Q: The target is an isochorismatase from Vibrio, possibly just one domain of it: MKTQSINIQITTIDEAIHWQNVATLNINKFRSNPVEGQENLQSNLIRMWNDVHAQAGLALIAMQEEVEVA

The starting design is a 94-residue minibinder: MSRRELLESHFLKFLLAFSEQFFEDIASGEDEVDEDAFIELIIKFIKDLRKMGLPHFDKKEFLKKFLESLKDVAKGSKLFDIFDRLKERFAEAV

Structure prediction before any mutation:
Amino acid sequence: MKTQSINIQITTIDEAIHWQNVATLNINKFRSNPVEGQENLQSNLIRMWNDVHAQAGLALIAMQEEVEVA
Amino acid sequence: MSRRELLESHFLKFLLAFSEQFFEDIASGEDEVDEDAFIELIIKFIKDLRKMGLPHFDKKEFLKKFLESLKDVAKGSKLFDIFDRLKERFAEAV
């Protein structure tokens, strides 16, 4: 497998929201402003930020469920 | 251990994973990837870290950590030859 990714450690609701905001900002930037000749690099960045957004989203849901139970 | 250190660590890991992907794309013979474009994207990423939650980070220290770690990522790979060119270009970018 040739695709690289990271795992992020998210321990608070504020962290999860922050990561979602950062990921969305970067995804929107690259989708709105594509640069000719950089398509592979930008595609890699969009994929990696989408993965971060997904990780943050799952962490947020899990932590919000814990708060609602309490 | 601090929230800022953890956040910075994650950004460093993100940037290193992106760089490793670039090296693998070059090694696989996928389209010729422009080294200048790669370096420009790295520099922009580091400049944007203040907007991503690190308003007072030390840009030079972050770059130093990145370059040291990048050397380790490139070590033992066919891509070690281009590392010296990348290191030189990053040093010029301040």
């Amino acid at each position: 497998m040739k695709t690289q990714s990271i795992n992020i450690q998210i321990t608070t609701i504020d962290e999860a929201i922050h990561w979602q905001n950062v990921a969305t900002l970067n995804i929107n930037k690259f989708r709105s402003n594509p640069v000719e000749g950089q398509e592979n690099l930008q595609s890699n960045l969009i994929r990696m930020w989408n993965d971060v957004h997904a990780q943050a989203g799952l962490a947020l849901i899990a932590m919000q469920e814990e708060v609602e139970v309490a | 251990m601090s929230r800022r250190e953890l956040l910075e660590s994650h950004f460093l890991k993100f940037l290193l994973a992106f760089s490793e992907q670039f090296f693998e794309d070059i090694a696989s013979g996928e389209d010729e990837v422009d080294e200048d474009a790669f370096i420009e994207l790295i520099i922009k990423f580091i400049k944007d870290l203040r907007k991503m939650g690190l308003p007072h980070f030390d840009k030079k220290e972050f770059l130093k950590k990145f370059l040291e770690s990048l050397k380790d990522v490139a070590k033992g790979s066919k891509l070690f030859d281009i590392f010296d060119r990348l290191k030189e270009r990053f040093a010029e970018a301040v």

Where do they meet?

A: The binder's first two helices lie against a largely hydrophobic helical surface, including target W19, V22, L41, L45, M48 and W49. Its first helix also follows the target's N-terminal loop. All structures and binding changes here are computed, not measured.

Q: How would the binder swaps H10N and M52W change the interaction?

A: They are predicted to strengthen it. N10 keeps histidine's hydrogen bond to the backbone of target Q9 and its packing on I8 and W19. Binder W52 retains methionine's contacts with target H18, V22 and W49, and its broad ring also reaches N26. That added surface may help, though either swap could be responsible. Both enter the working design.

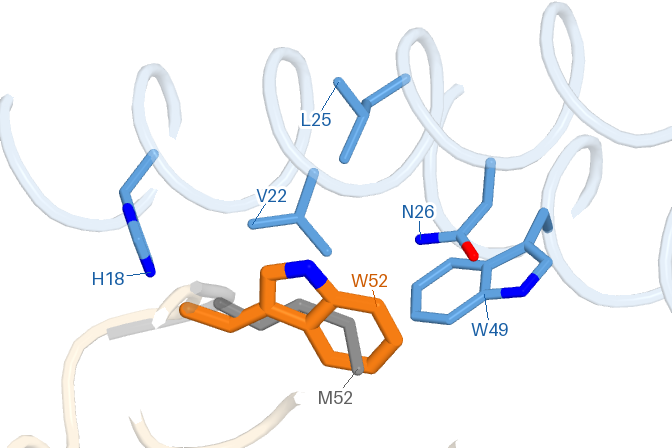
M52W beside target H18, V22, N26 and W49, with the old side chain gray, the new one orange and target residues blue. Throughout, dashed lines are the polar contacts of just the one model drawn; the text goes by what most predictions agree on, which may be fewer bonds.

Q: Is R3I with K13R an improvement?

A: No, a large predicted step backward, with no reliable binding pose. Binder R3 only grazes target T12 and E15, while K13 hydrogen-bonds to the backbone of target N7. Isoleucine removes a positive charge near E15, and arginine may fit the backbone bond poorly, but the cause is unresolved.

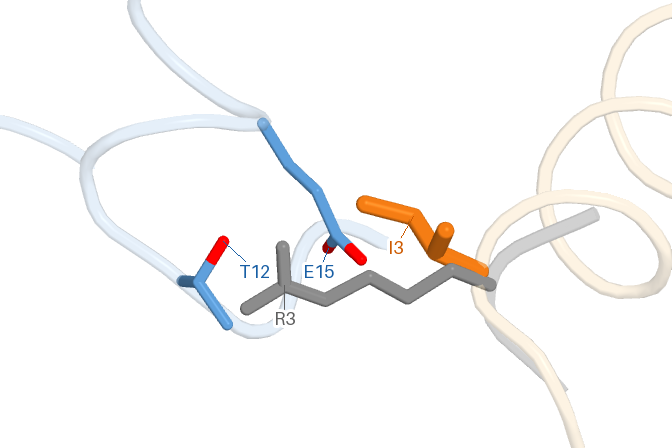
R3I near target T12 and E15, with the variant laid onto the earlier pose.

Q: Sort F14Y with Q21N: stronger, weaker or unchanged?

A: Much weaker in the prediction, and no convincing complex forms. Binder F14 nestles among target I6, L45, M48, W49 and V52, where a hydroxyl could be costly to bury. Binder Q21 hydrogen-bonds to target R47 and the backbone of K2 and Q4, which the shorter asparagine may struggle to reach.

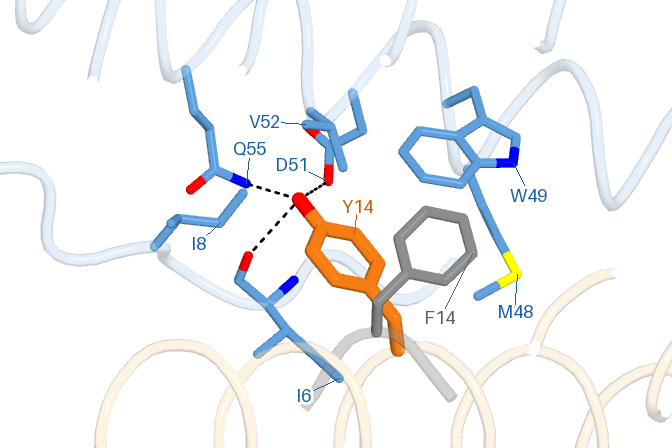
F14Y among target I6, M48, W49 and V52.

Q: What would L7R and V33Y do to binding?

A: The model expects them to strengthen it. Binder L7 packs on target W19. Arginine keeps that contact, adds H18 and forms a salt bridge with E15, so its long stem and charged tip both seem useful. Binder position 33, in a loop, has no lasting target contact as either residue, though an indirect effect is possible. Both swaps carry forward.

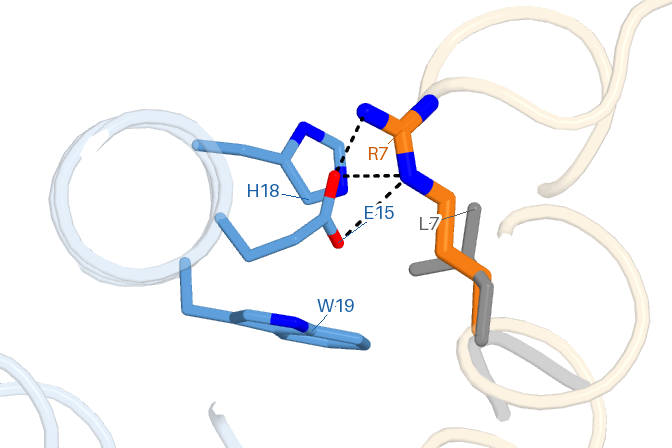
L7R beside target E15, H18 and W19.

Q: Does A37R with F45Q improve on the working design?

A: No, it is a predicted step backward. Binder R37 adds target G37 to alanine's contact with Q38. However, binder F45 rests against target W49, and glutamine only brushes that area. Binder F11 also loses target W19 and V22. Thinner hydrophobic packing is a plausible cause.

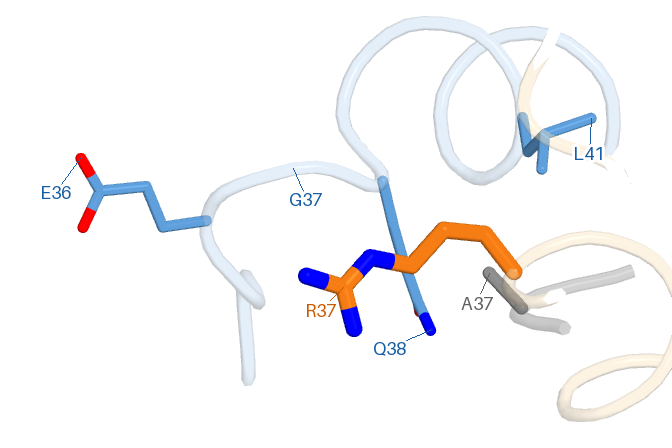
A37R near target G37 and Q38.

Q: Which bin for E24R with Y33N?

A: Much weaker, by prediction, with no dependable pose. Binder E24 lies at the fringe of target K2 and Q4, and position 33 has no regular partner. Arginine might be repelled by K2, but such sparse contacts hardly explain so large a loss.

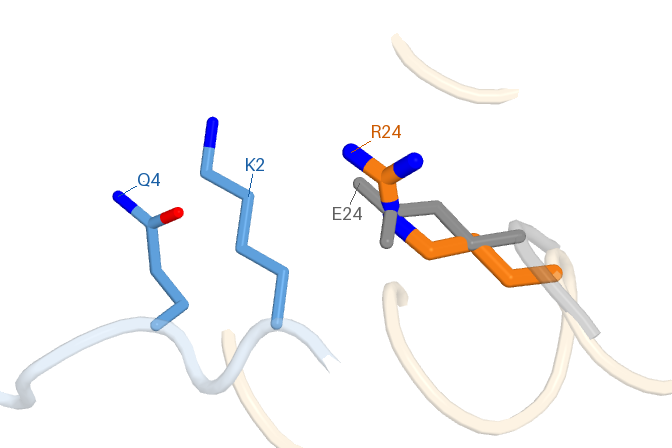
E24R near target K2 and Q4.

Q: How would Q21H and F38I affect the interaction?

A: They are expected to weaken it greatly, leaving the binder's placement uncertain. A rigid histidine may not reproduce Q21's hydrogen bonds linking the target's N-terminal loop and R47. Binder F38 packs on target L41, which the smaller, branched isoleucine may cover poorly. Either could be to blame.

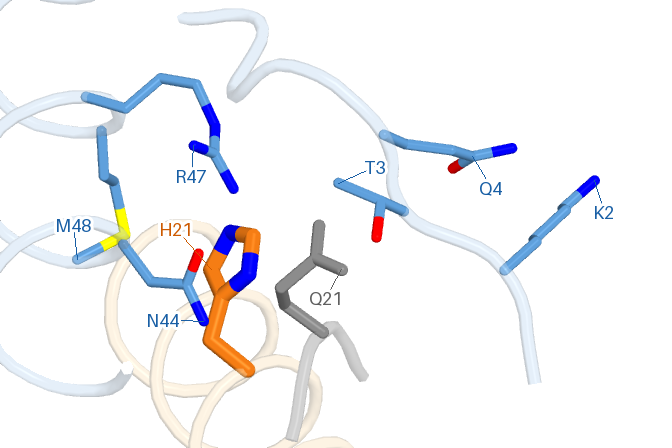
Q21H among target K2, T3, Q4, N44 and R47.

Q: Is F14W with Y33R an improvement?

A: No, a large step backward in the model. Binder W14 still meets target I6, L45, M48 and W49 but loses V52, while R33, like tyrosine, makes no stable contact. Binder E20 and Q21 also lose contacts with the target's N-terminal loop, suggesting that the bigger ring disturbs the fit.

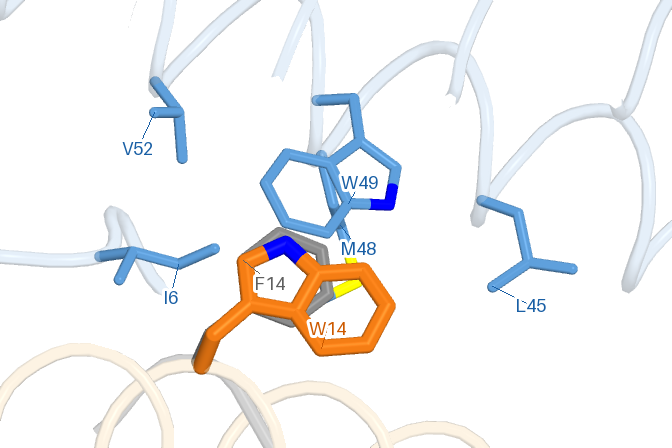
F14W among target I6, L45, M48, W49 and V52.

Q: Stronger, weaker or unchanged for F14R with F45Y?

A: Predicted to be much weaker, and in a different pose. Of phenylalanine's target partners, binder R14 keeps only I6. Binder Y45 leaves target W49 and also lands on I6. A charge in the hydrophobic pocket probably favors this rearrangement, though the tyrosine may contribute.

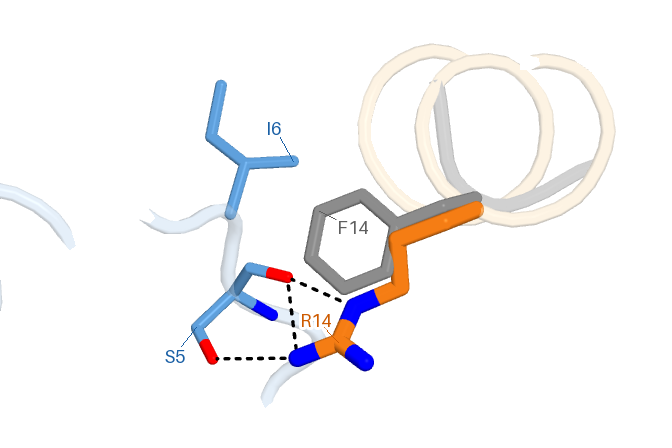
F14R near target S5 and I6, with the old binder laid onto the new pose.

Q: How would F14I and E24F change things?

A: They would weaken predicted binding. Binder I14 keeps target I6, W49 and V52 and gains I8, but loses L45 and M48. Binder F24 packs on target M1 and K2, where glutamate made little contact. Even so, the design slips, suggesting that position 14 needs the right shape as well as hydrophobicity.

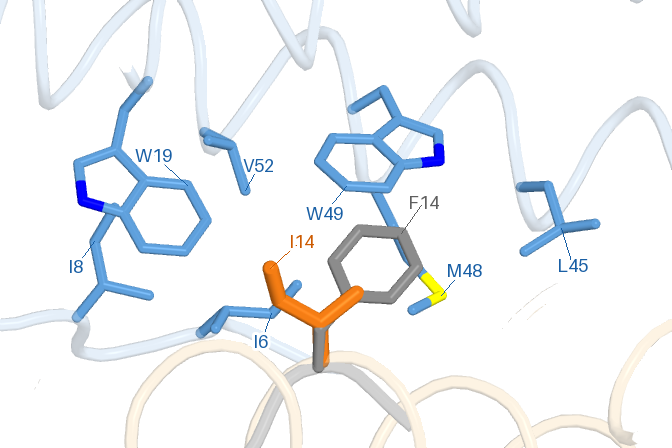
F14I among target I6, I8, L45, M48, W49 and V52.

Q: Does R7H with D25M beat the working design?

A: No, the prediction is a large step backward, without a credible pose. Histidine is shorter than arginine and mostly neutral, so it probably gives up the salt bridge to target E15. Methionine is a poor substitute for binder D25's hydrogen bond to target N44. Both losses could matter.

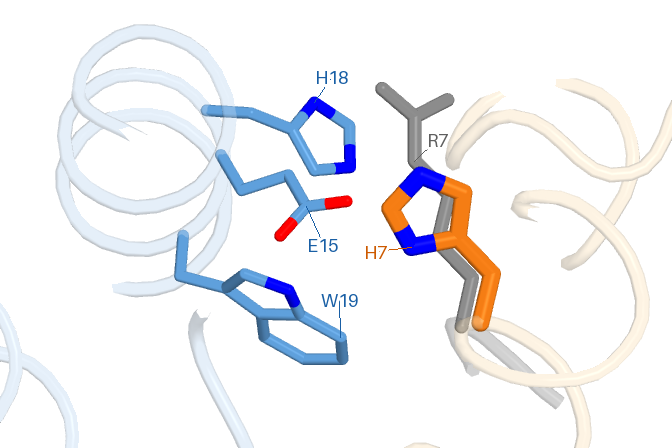
R7H beside target E15, H18 and W19.

Q: Where would you sort E30A with W52Y?

A: Much weaker, according to the model, which cannot place the binder reliably. Binder E30 merely skims target M1. Binder W52 covers target V22 and N26 while its backbone bonds to H18. Tyrosine's smaller ring may support that loop less well, but its effect cannot be separated from E30A's.

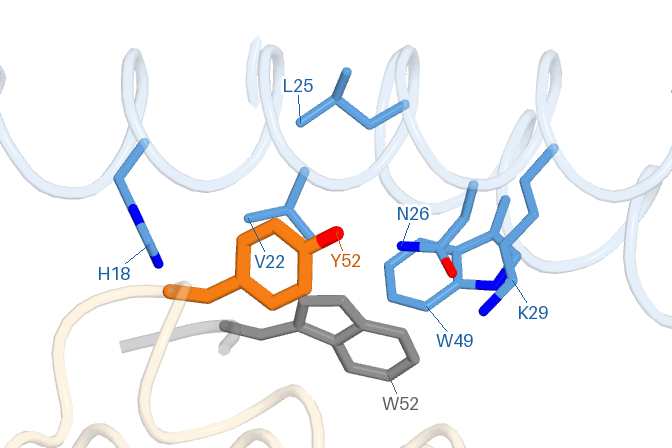
W52Y near target H18, V22 and N26.

Q: What would K13Q and D48W do to the interaction?

A: They are predicted to weaken it. Binder Q13 touches target N7 but lacks lysine's hydrogen bond to its backbone. Binder W48 packs on target K29, where aspartate formed a salt bridge. New contacts appear elsewhere, including binder D34 with target Q38, but apparently do not repay the lost polar pairings.

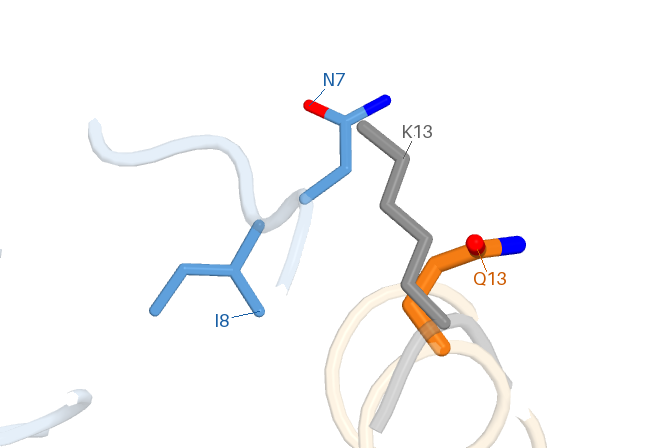
K13Q beside target N7 and I8.

Q: Is Y33S with F38D an improvement?

A: No, a large predicted setback, and no trustworthy pose emerges. Binder Y33 has no consistent target contact to lose. F38D replaces a ring packed on target L41 with a short, charged side chain, making it the likelier culprit, although serine might unsettle the binder's loop.

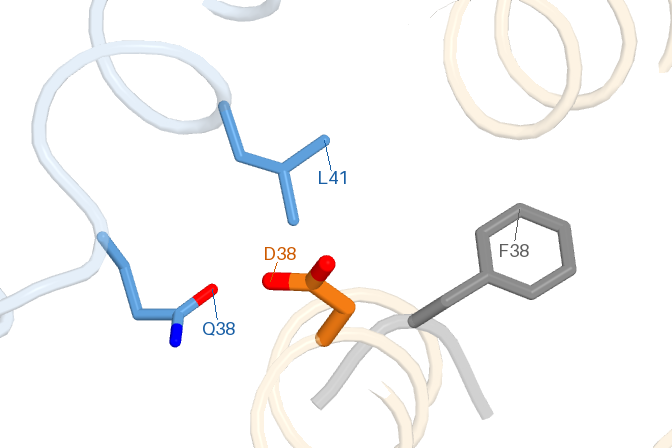
F38D near target Q38 and L41.

Q: Which bin for Y33N with L41I?

A: Weaker, as modelled. Position 33 again has no fixed partner. Binder L41 packs on target F30, L41 and L45, and isoleucine loses F30. Binder Q21 and W52 also lose hydrogen bonds to target K2 and H18, respectively. Moving the side chain's branch may subtly shift the fit, though Y33N could share the blame.

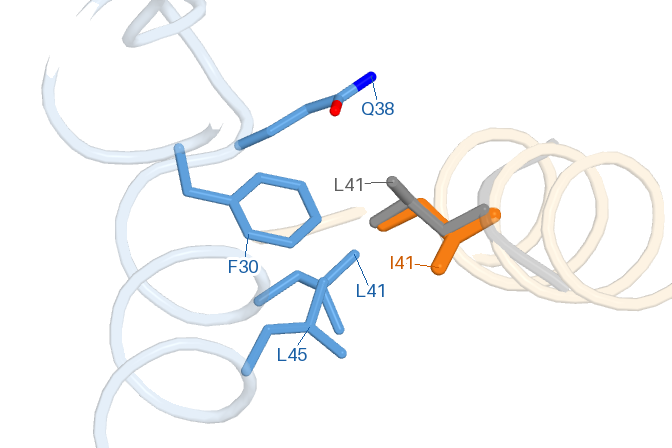
Binder L41I beside target F30, L41 and L45.

Q: How would E20A and S77Y change the interaction?

A: They would strengthen it, the model predicts. Binder A20 packs on target Q4, as glutamate did. Serine 77, on the binder's third helix, has no steady contact, but tyrosine reaches Q4 with a hydrogen bond. Binder K13 also gains packing on target I6. Alanine may make room for the tyrosine, though neither swap appears alone. Both join the working design.

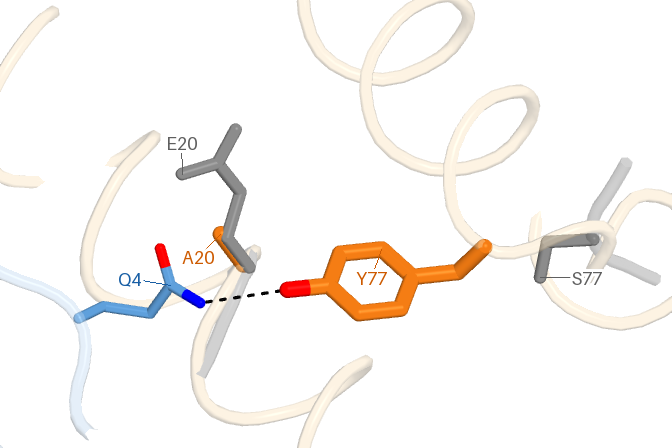
E20A and S77Y beside target Q4.

Q: Does N10D with K13M improve on that?

A: No, it is a large predicted step backward, with no well-defined pose. Binder N10 and K13 hydrogen-bond to the backbone of target Q9 and N7, respectively. Aspartate and methionine lack their side-chain hydrogen-bond donors, and aspartate puts a charge beside target I8 and W19. Together they probably loosen the hold on the target's loop.

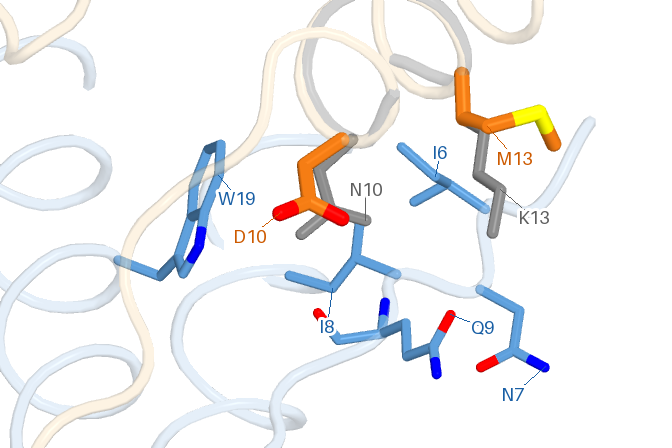
N10D and K13M near target I6, N7, I8, Q9 and W19, with the variant laid onto the earlier pose.

Q: Which design comes out best overall?

A: The one carrying L7R, H10N, E20A, V33Y, M52W and S77Y. Its modelled interface is confident, and it is predicted to bind far better than the start: MSRRELRESNFLKFLLAFSAQFFEDIASGEDEYDEDAFIELIIKFIKDLRKWGLPHFDKKEFLKKFLESLKDVAKGYKLFDIFDRLKERFAEAV

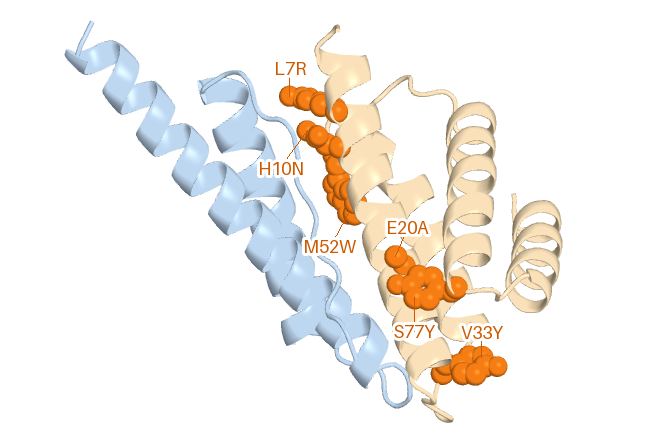
The final complex, with the target pale blue, the binder pale orange and side chains that differ from the start as orange spheres.

Q: What does this target want from a binder?

A: The predictions favor a hydrophobic center with closely fitting side chains. Binder F14 fills the pocket around target M48 and W49, and every design replacing it fares worse. Binder F11, F18, F22, F38, L41, F45 and W52 extend that packing.

Around the center, they favor polar side chains with the right reach. Binder N10, K13, Q21 and Y77 hydrogen-bond to the target's N-terminal loop, with a small residue at 20 nearby. Binder D25 bonds to target N44, while R7 and D48 pair with target E15 and K29.

Because the swaps come in pairs, individual preferences remain inferences. Still, the predictions argue against putting charge into the hydrophobic center, reshaping position 14, or trading hydrogen bonds and salt bridges for bulk. They also favor keeping binder Y33, since every design replacing it does worse, although its contacts do not explain why.